Student: How does a binder grip helices where greasy methionine, alanine and leucine side chains lie among acidic ones? That is the problem posed by the conjugative transfer protein MobI(A/C) from Gammaproteobacteria.

The target sequence is: MLAVEAQQEADMYWASHNLAREDASEDEQGRIGTRVRIVGKVSLSAEWYRNRFVSAAPNEKKLVFSTYIKKGKNLKYSMTNFKNEPQWARELIEQVESRYVMFRKRAAAISKVRRALCEYEKLLNRTHSDEV

The starting nanobody, numbered sequentially along its chain, is: ELQLVESGGGLVQAGGSLTVSCAASGRTSDILVMGWSRQAPGKERELVAGIDVNGFTLYADTVKGRFTISRDNAKNTLYLQMNSLKPEDTAMYYCAAALRISPGSSKIYWGQGTQVTVSG

In silico complex, binder last:
């Protein structure tokens, strides 16, 4: 359920981003993307990346290079990563990132519970083995 | 599949107020965000306001504090309340909706527009 909820936020980001970008001038184009992934089938990752569009030869399609934006150890990305984005994009990113923070908090809490249960099971199994 | 029909445009005096509406029909359950854009004669279309399914709103700087976007989910109707209208708000106002097609993919649908003219 957590992954589905986080993907829904990413989908809403892209819907809002594309709607705003549709009418934006070249200088007001948003360059920030987002994605939600499940790493190792268990870990939620909600990420931001920067797109750079590079012209190829005159009659060729533009190339896109995406660069991961580092979050660091905090639950929330620093908004300074997005200071060069247009105002509509900065507001949208901040809103979506606030919801991502809640998903990261929930994921961390779930991980703590899972670790505690694993440790309890190890202690229970050692107790049974020691009763020999 | 998704149809958007605007209404409520008209002539209003500067400083006045007007509400435009957008009725959505068809595949409305998959709408992720709705919005209003406007196009003045001889100018490019520009985003005015947007609202997502969670009620988060975005506004163009030129309308902040004067315009309010809202949505009635029961009626599938989007509203734009426009207060303190200025002659530069004169434009064709278009309703837009981004509809989920599949995870990570959406399509933008547009209405035909409603004219708002601010005199004076």
């Amino acid at each position: 359920m957590l992954a589905v909820e986080a993907q829904q936020e990413a989908d809403m980001y892209w819907a809002s981003h594309n709607l705003a970008r549709e009418d934006a001038s070249e200088d007001e184009q948003g360059r920030i993307g987002t994605r939600v992934r499940i790493v190792g089938k268990v870990s939620l990752s909600a990420e931001w990346y920067r797109n750079r569009f590079v012209s190829a030869a005159p009659n060729e399609k533009k190339l896109v290079f995406s660069t991961y934006i580092k979050k660091g150890k905090n639950l929330k990305y620093s908004m300074t990563n997005f200071k060069n984005e247009p105002q509509w994009a900065r507001e949208l990113i901040e809103q979506v990132e606030s919801r991502y923070v809640m998903f990261r908090k929930r994921a961390a809490a779930i991980s703590k519970v899972r670790r505690a249960l694993c440790e309890y099971e190890k202690l229970l199994n050692r107790t049974h083995s020691d009763e020999v | 599949e998704l149809q958007l029909v605007e209404s409520g445009g008209g002539l209003v005096q500067a400083g006045g107020s007007l509400t435009v509406s957008c009725a959505a029909s068809g595949r409305t359950s998959d709408i992720l965000v709705m919005g209003w854009s406007r196009q003045a004669p001889g100018k490019e279309r520009e985003l005015v306001a947007g609202i997502d399914v969670n009620g988060f709103t975005l506004y163009a700087d030129t309308v902040k504090g004067r315009f309010t976007i809202s949505r009635d989910n029961a009626k599938n109707t989007l509203y734009l309340q426009m207060n303190s209208l200025k002659p530069e708000d004169t434009a064709m106002y278009y309703c837009a909706a981004a509809l989920r097609i599949s995870p990570g993919s959406s399509k933008i649908y547009w209405g035909q527009g409603t004219q708002v003219t601010v005199s004076g």

Tutor: It has to cover the nonpolar surface while leaving the charges either water or a partner. Every structure and outcome here is a computed prediction, with no laboratory measurement behind it.

Student: Binder Ile108, in CDR3, rests on target Leu19. After I108L, does the binder bind more or less avidly?

Tutor: More avidly, the prediction suggests, so the change stays. Leu108 reaches target Asn18 and Glu22 as well as Leu19, and binder Ser106 gains a backbone hydrogen bond to Asn18. Branching farther from the backbone probably fits this helix better.

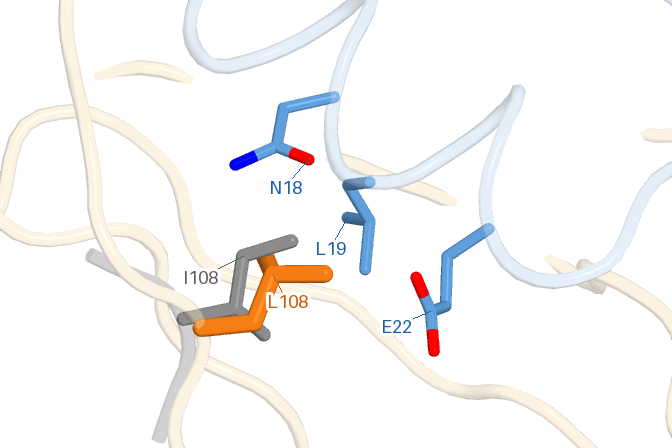
I108L beside target Asn18, Leu19 and Glu22, with the old side chain gray, the new one orange and the target's residues blue. Only one of the repeated predictions is pictured each time, with dashes for its possible hydrogen bonds; the text goes by what most predictions agree on, which may be fewer bonds.

Student: Val33 in CDR1 touches target Ala15 and Ser16, and Phe56 in CDR2 touches target Leu92 and Gln95. Would V33A with F56V be worth keeping?

Tutor: Yes, predicted binding improves, and both join the running best. Ala33 keeps target Ala15, Val56 meets target Gln95 and Arg99, and binder Leu47 gains target Asp23 and Trp88. Smaller side chains may let the surfaces settle together, though neither change can be credited alone.

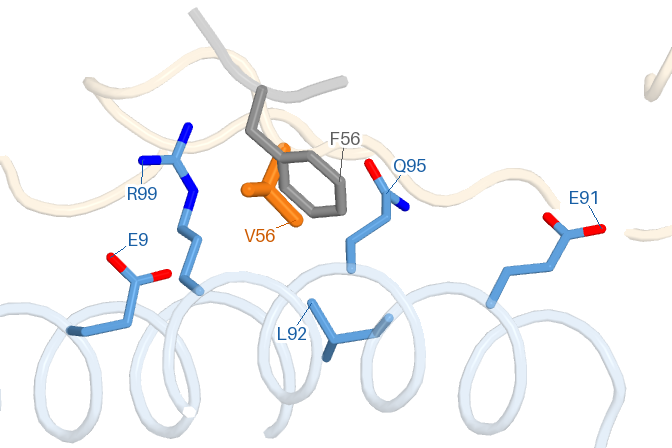
F56V with target Leu92, Gln95 and Arg99.

Student: Asn54 in CDR2 hydrogen-bonds to target Glu9 and Arg99 and lies against Met12, while Ser106 in CDR3 touches target Ala15. With N54T and S106R, would binding get stronger?

Tutor: No, it is predicted to weaken sharply. No reliable bound arrangement emerges, so there are no new contacts to explain why.

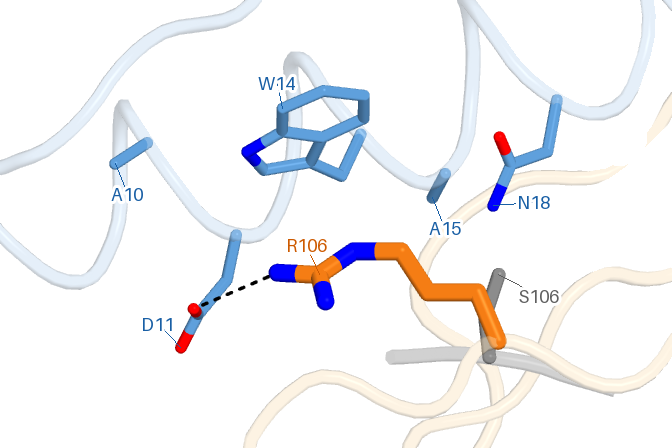
S106R with target Asp11, Trp14, Ala15 and Asn18.

Student: Leu32 in CDR1 covers target Asp11, Met12 and Ala15, and Arg100 in CDR3 forms a salt bridge with that aspartate. What's the verdict on L32F with R100G?

Tutor: Unfavorable: much weaker predicted binding, and the binder cannot be placed with confidence. The ring might crowd the helix, or glycine might cost a contact and loosen the loop.

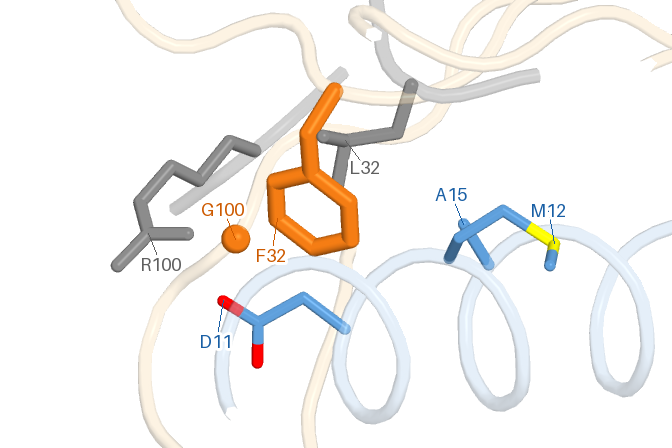
L32F and R100G with target Asp11, Met12 and Ala15.

Student: Binder Asn54 still sits among target Glu9, Met12 and Arg99, and binder Ser106 on target Ala15. After N54R with S106L, is binding more or less avid?

Tutor: Far less avid, as modelled. Arg54 forms a salt bridge with target Glu9 but approaches the positive Arg99. Leu106 adds target Trp14, while binder Arg45 loses its salt bridge to target Glu22. Repulsion or added bulk could be responsible.

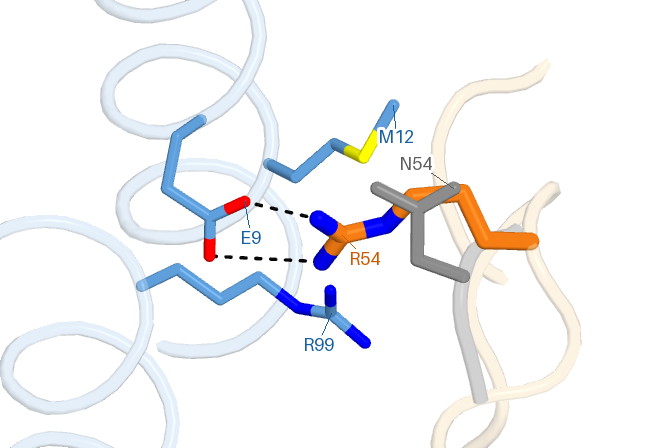
N54R with target Glu9, Met12 and Arg99.

Student: Tyr59 in CDR2 only grazes target Trp88, as Pro103 in CDR3 does target Gln7 and Asp11. Are Y59W and P103R worth adopting?

Tutor: Not especially; computed binding barely changes, so neither is kept. Trp59 just brushes target Glu91, and Arg103 leans on target Gln7. Both positions seem peripheral.

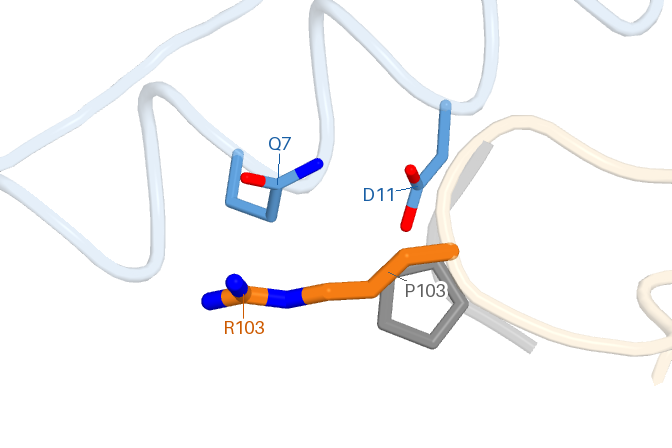
P103R with target Gln7 and Asp11.

Student: Val53 in CDR2 lies against target Met12. If the binder carried V53K, would it bind more strongly?

Tutor: No, it is expected to bind much more weakly. Lys53 hardly reaches the methionine. Trading a compact nonpolar group for a long charged one probably spoils that packing.

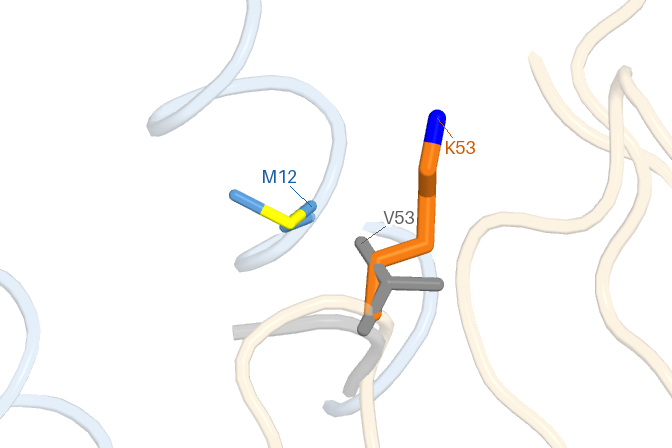
V53K with target Met12.

Student: Asp52 in CDR2 touches target Met12 close to Glu9, and binder Arg100 pairs with target Asp11. What's the verdict on D52A with R100Y?

Tutor: Favorable: stronger predicted binding, and both carry forward. Ala52 keeps target Met12, Tyr100 lies against target Asp11, and binder Leu58 gains target Leu92. Removing repulsion between two acids is a plausible reason, though the tyrosine may contribute too. The salt bridge from position 100 appears dispensable here.

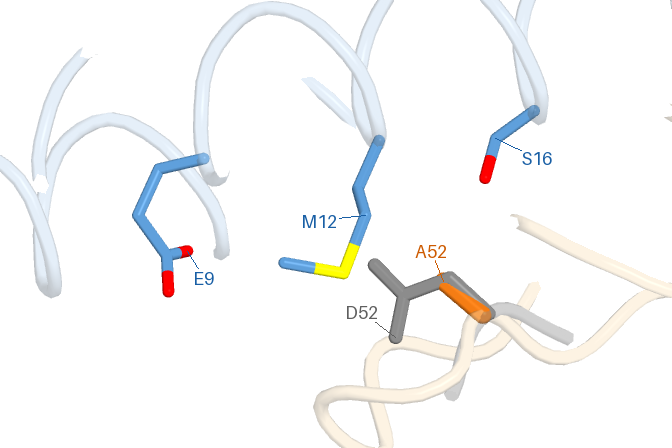
D52A with target Glu9, Met12 and Ser16.

Student: Binder Ser106 now touches target Ala15 and hydrogen-bonds to Asn18. Does S106N make binding more or less avid?

Tutor: Apparently neither; predicted binding looks unchanged, and serine stays. Asn106 keeps both partners and adds a hydrogen bond to the backbone of target Trp14. That bond may only repay the cost of shedding water.

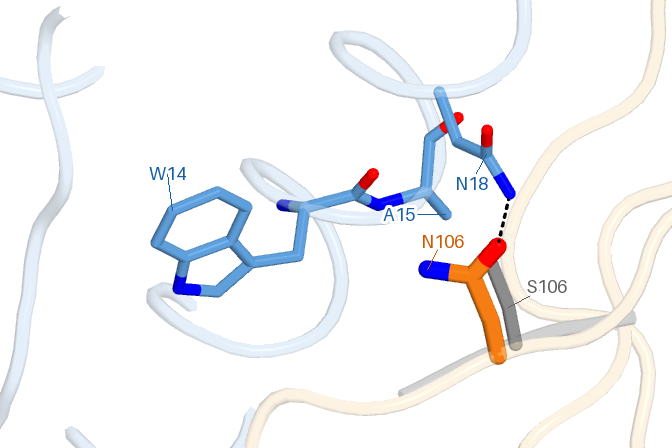
S106N with target Trp14, Ala15 and Asn18.

Student: Binder Val56 touches target Gln95, and binder Ser106 has target Ala15 and Asn18. Would V56I with S106H be worth keeping?

Tutor: No, modelled binding declines steeply. Ile56 adds target Arg99 and His106 adds target Trp14, but binder Leu32, Ser37 and Arg45 lose their links to target Met12, Asp23 and Glu22, respectively. The extra bulk may shift the binder off those contacts.

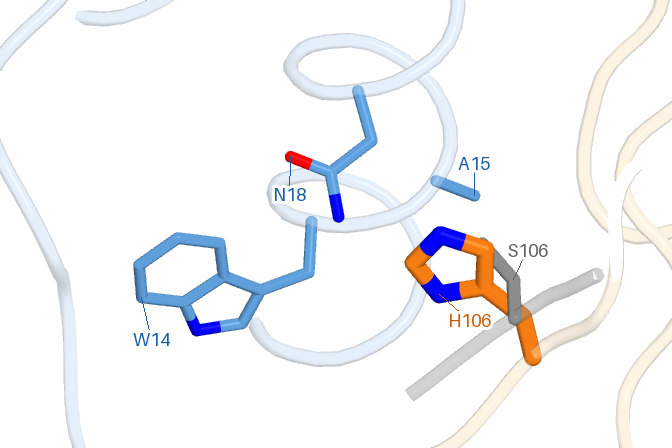
S106H with target Trp14, Ala15 and Asn18.

Student: The backbone of Thr57 in CDR2 hydrogen-bonds to target Gln95, and Ala96 in CDR3 skims target Leu19. Would T57S with A96Y strengthen binding?

Tutor: No, the prediction is far weaker binding, with no dependable placement of the binder. Tyrosine may not fit where alanine sits, but no contacts are available to confirm that.

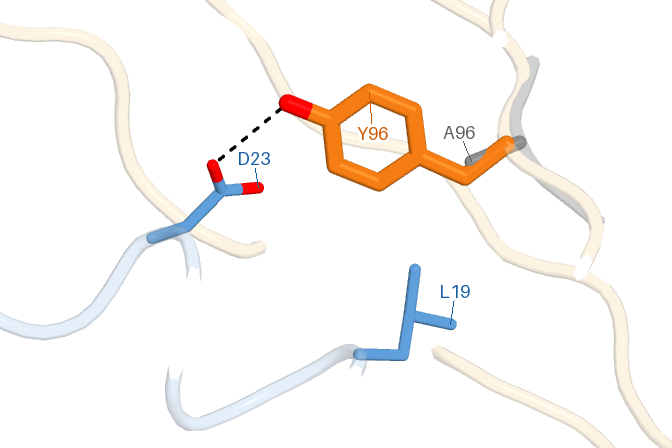
A96Y with target Leu19 and Asp23.

Student: With binder Thr57 bonded to target Gln95, and binder Ser106 to target Asn18, what's the verdict on T57Q plus S106H?

Tutor: Unfavorable: weaker computed binding. Gln57 keeps the backbone bond, and His106 spreads over target Trp14, Ala15 and Asn18. However, binder Arg45 again loses target Glu22, and binder Tyr100 loses target Asp11. The histidine may be nudging the interface out of register.

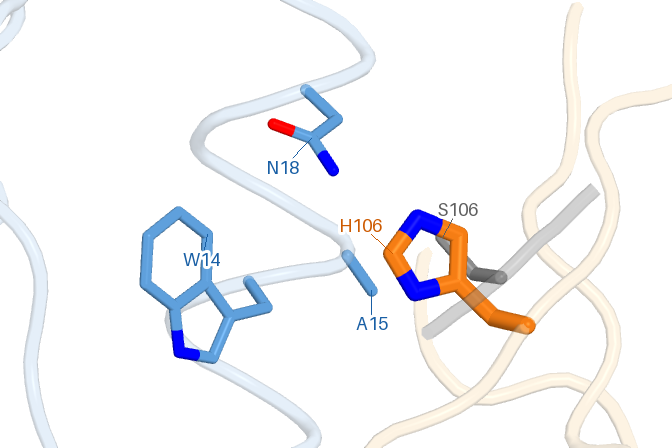
S106H beside target Trp14, Ala15 and Asn18.

Student: Ala98 in CDR3 sits on target Ala15, and binder Thr57 holds target Gln95. After T57E with A98I, is binding more or less avid?

Tutor: Much less avid, by prediction. Glu57 keeps the backbone bond and Ile98 adds target Leu19, but binder Tyr100 and Gly104 both lose target Asp11. Isoleucine may prop CDR3 away, or the acidic surface may repel the glutamate.

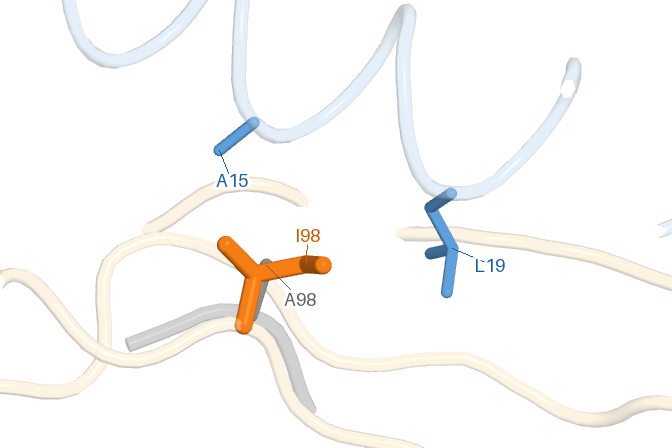
A98I with target Ala15 and Leu19.

Student: Binder Ala33 touches target Ala15, and binder Asn54 meets target Glu9, Met12 and Arg99. Are A33Y and N54R worth adopting?

Tutor: No, predicted binding falls greatly, and this round yields no trustworthy complex. Crowding at position 33 and repulsion from target Arg99 are possible causes, but remain guesses.

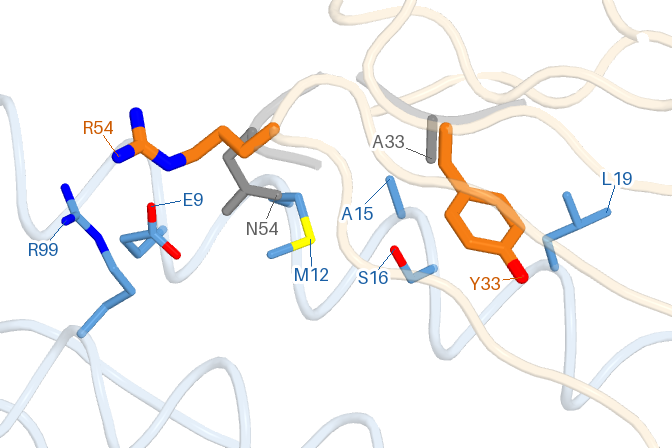
N54R and A33Y with target Glu9, Met12, Ala15, Ser16, Leu19 and Arg99.

Student: Gly104 in CDR3 bonds through its backbone to target Asp11. With G104N, would binding get stronger?

Tutor: No, it is expected to stay about the same, so glycine remains. Asn104 keeps that bond, hydrogen-bonds to target Gln7 and touches target Trp14. The contacts don't explain why these additions bring no gain.

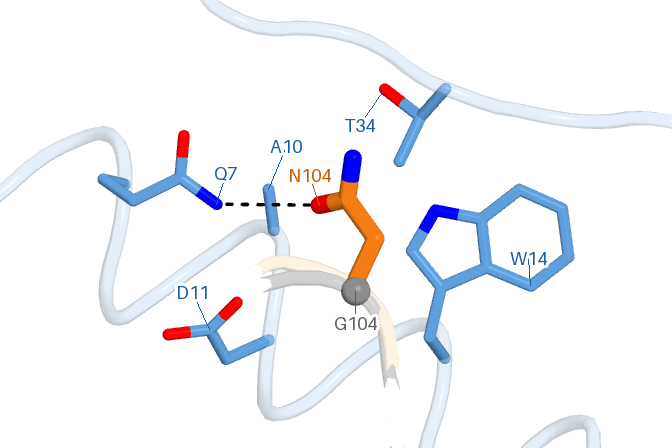
G104N with target Gln7, Asp11 and Trp14.

Student: Binder Asn54 bonds to target Glu9 beside Met12 and Arg99, and binder Ser106 bonds to target Asn18. What's the verdict on N54E with S106H?

Tutor: Unfavorable: far weaker modelled binding. Glu54 forms a salt bridge with target Arg99 but sits near the negative Glu9, so either charge at position 54 seems to meet a repelling neighbor. His106 adds target Trp14, and binder Arg45 again loses target Glu22, so the blame may be shared.

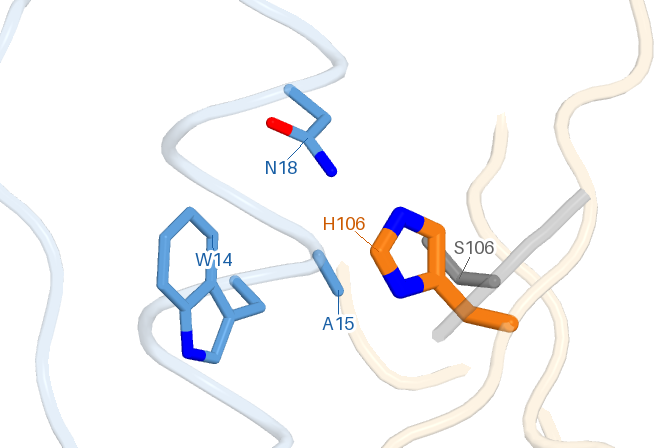
S106H alongside target Trp14, Ala15 and Asn18.

Student: Which design comes out best overall?

Tutor: The one carrying A33 and V56 in place of the starting valine and phenylalanine, along with I108L, D52A and R100Y. It is predicted to bind far better than the start, and its interface is modelled with confidence.

Its sequence is: ELQLVESGGGLVQAGGSLTVSCAASGRTSDILAMGWSRQAPGKERELVAGIAVNGVTLYADTVKGRFTISRDNAKNTLYLQMNSLKPEDTAMYYCAAALYISPGSSKLYWGQGTQVTVSG

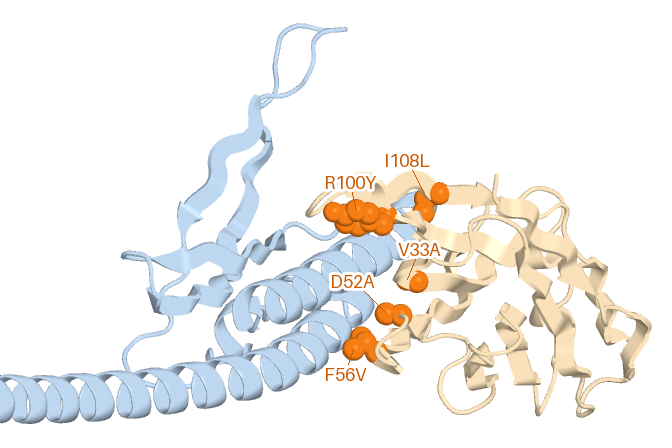
The whole final complex, with the target pale blue, the binder pale orange and the side chains that differ from the start as orange spheres.

Student: So what does this target want from a binder?

Tutor: The predictions favor compact nonpolar side chains over target Met12 and Ala15, supplied by binder Leu32, Ala33, Ala52 and Ala98, with Val53 nearby. They favor binder Leu108 across target Asn18, Leu19 and Glu22, Tyr100 on target Asp11, and Val56 and Leu58 against target Gln95 and Leu92.

Around that core, they favor neutral hydrogen-bonding groups: Asn54 for target Glu9, and serine or asparagine at 106 for target Asn18. The binder's framework residues Ser37, Arg45 and Lys64 provide partners for the target acids Glu22, Asp23 and Glu91.

They disfavor lysine at binder position 53. They also lean against either charge at 54 and added bulk at 32, 33, 96, 98 or 106, though those warnings rest on paired changes. A larger side chain that gains a contact locally can cost others across the interface.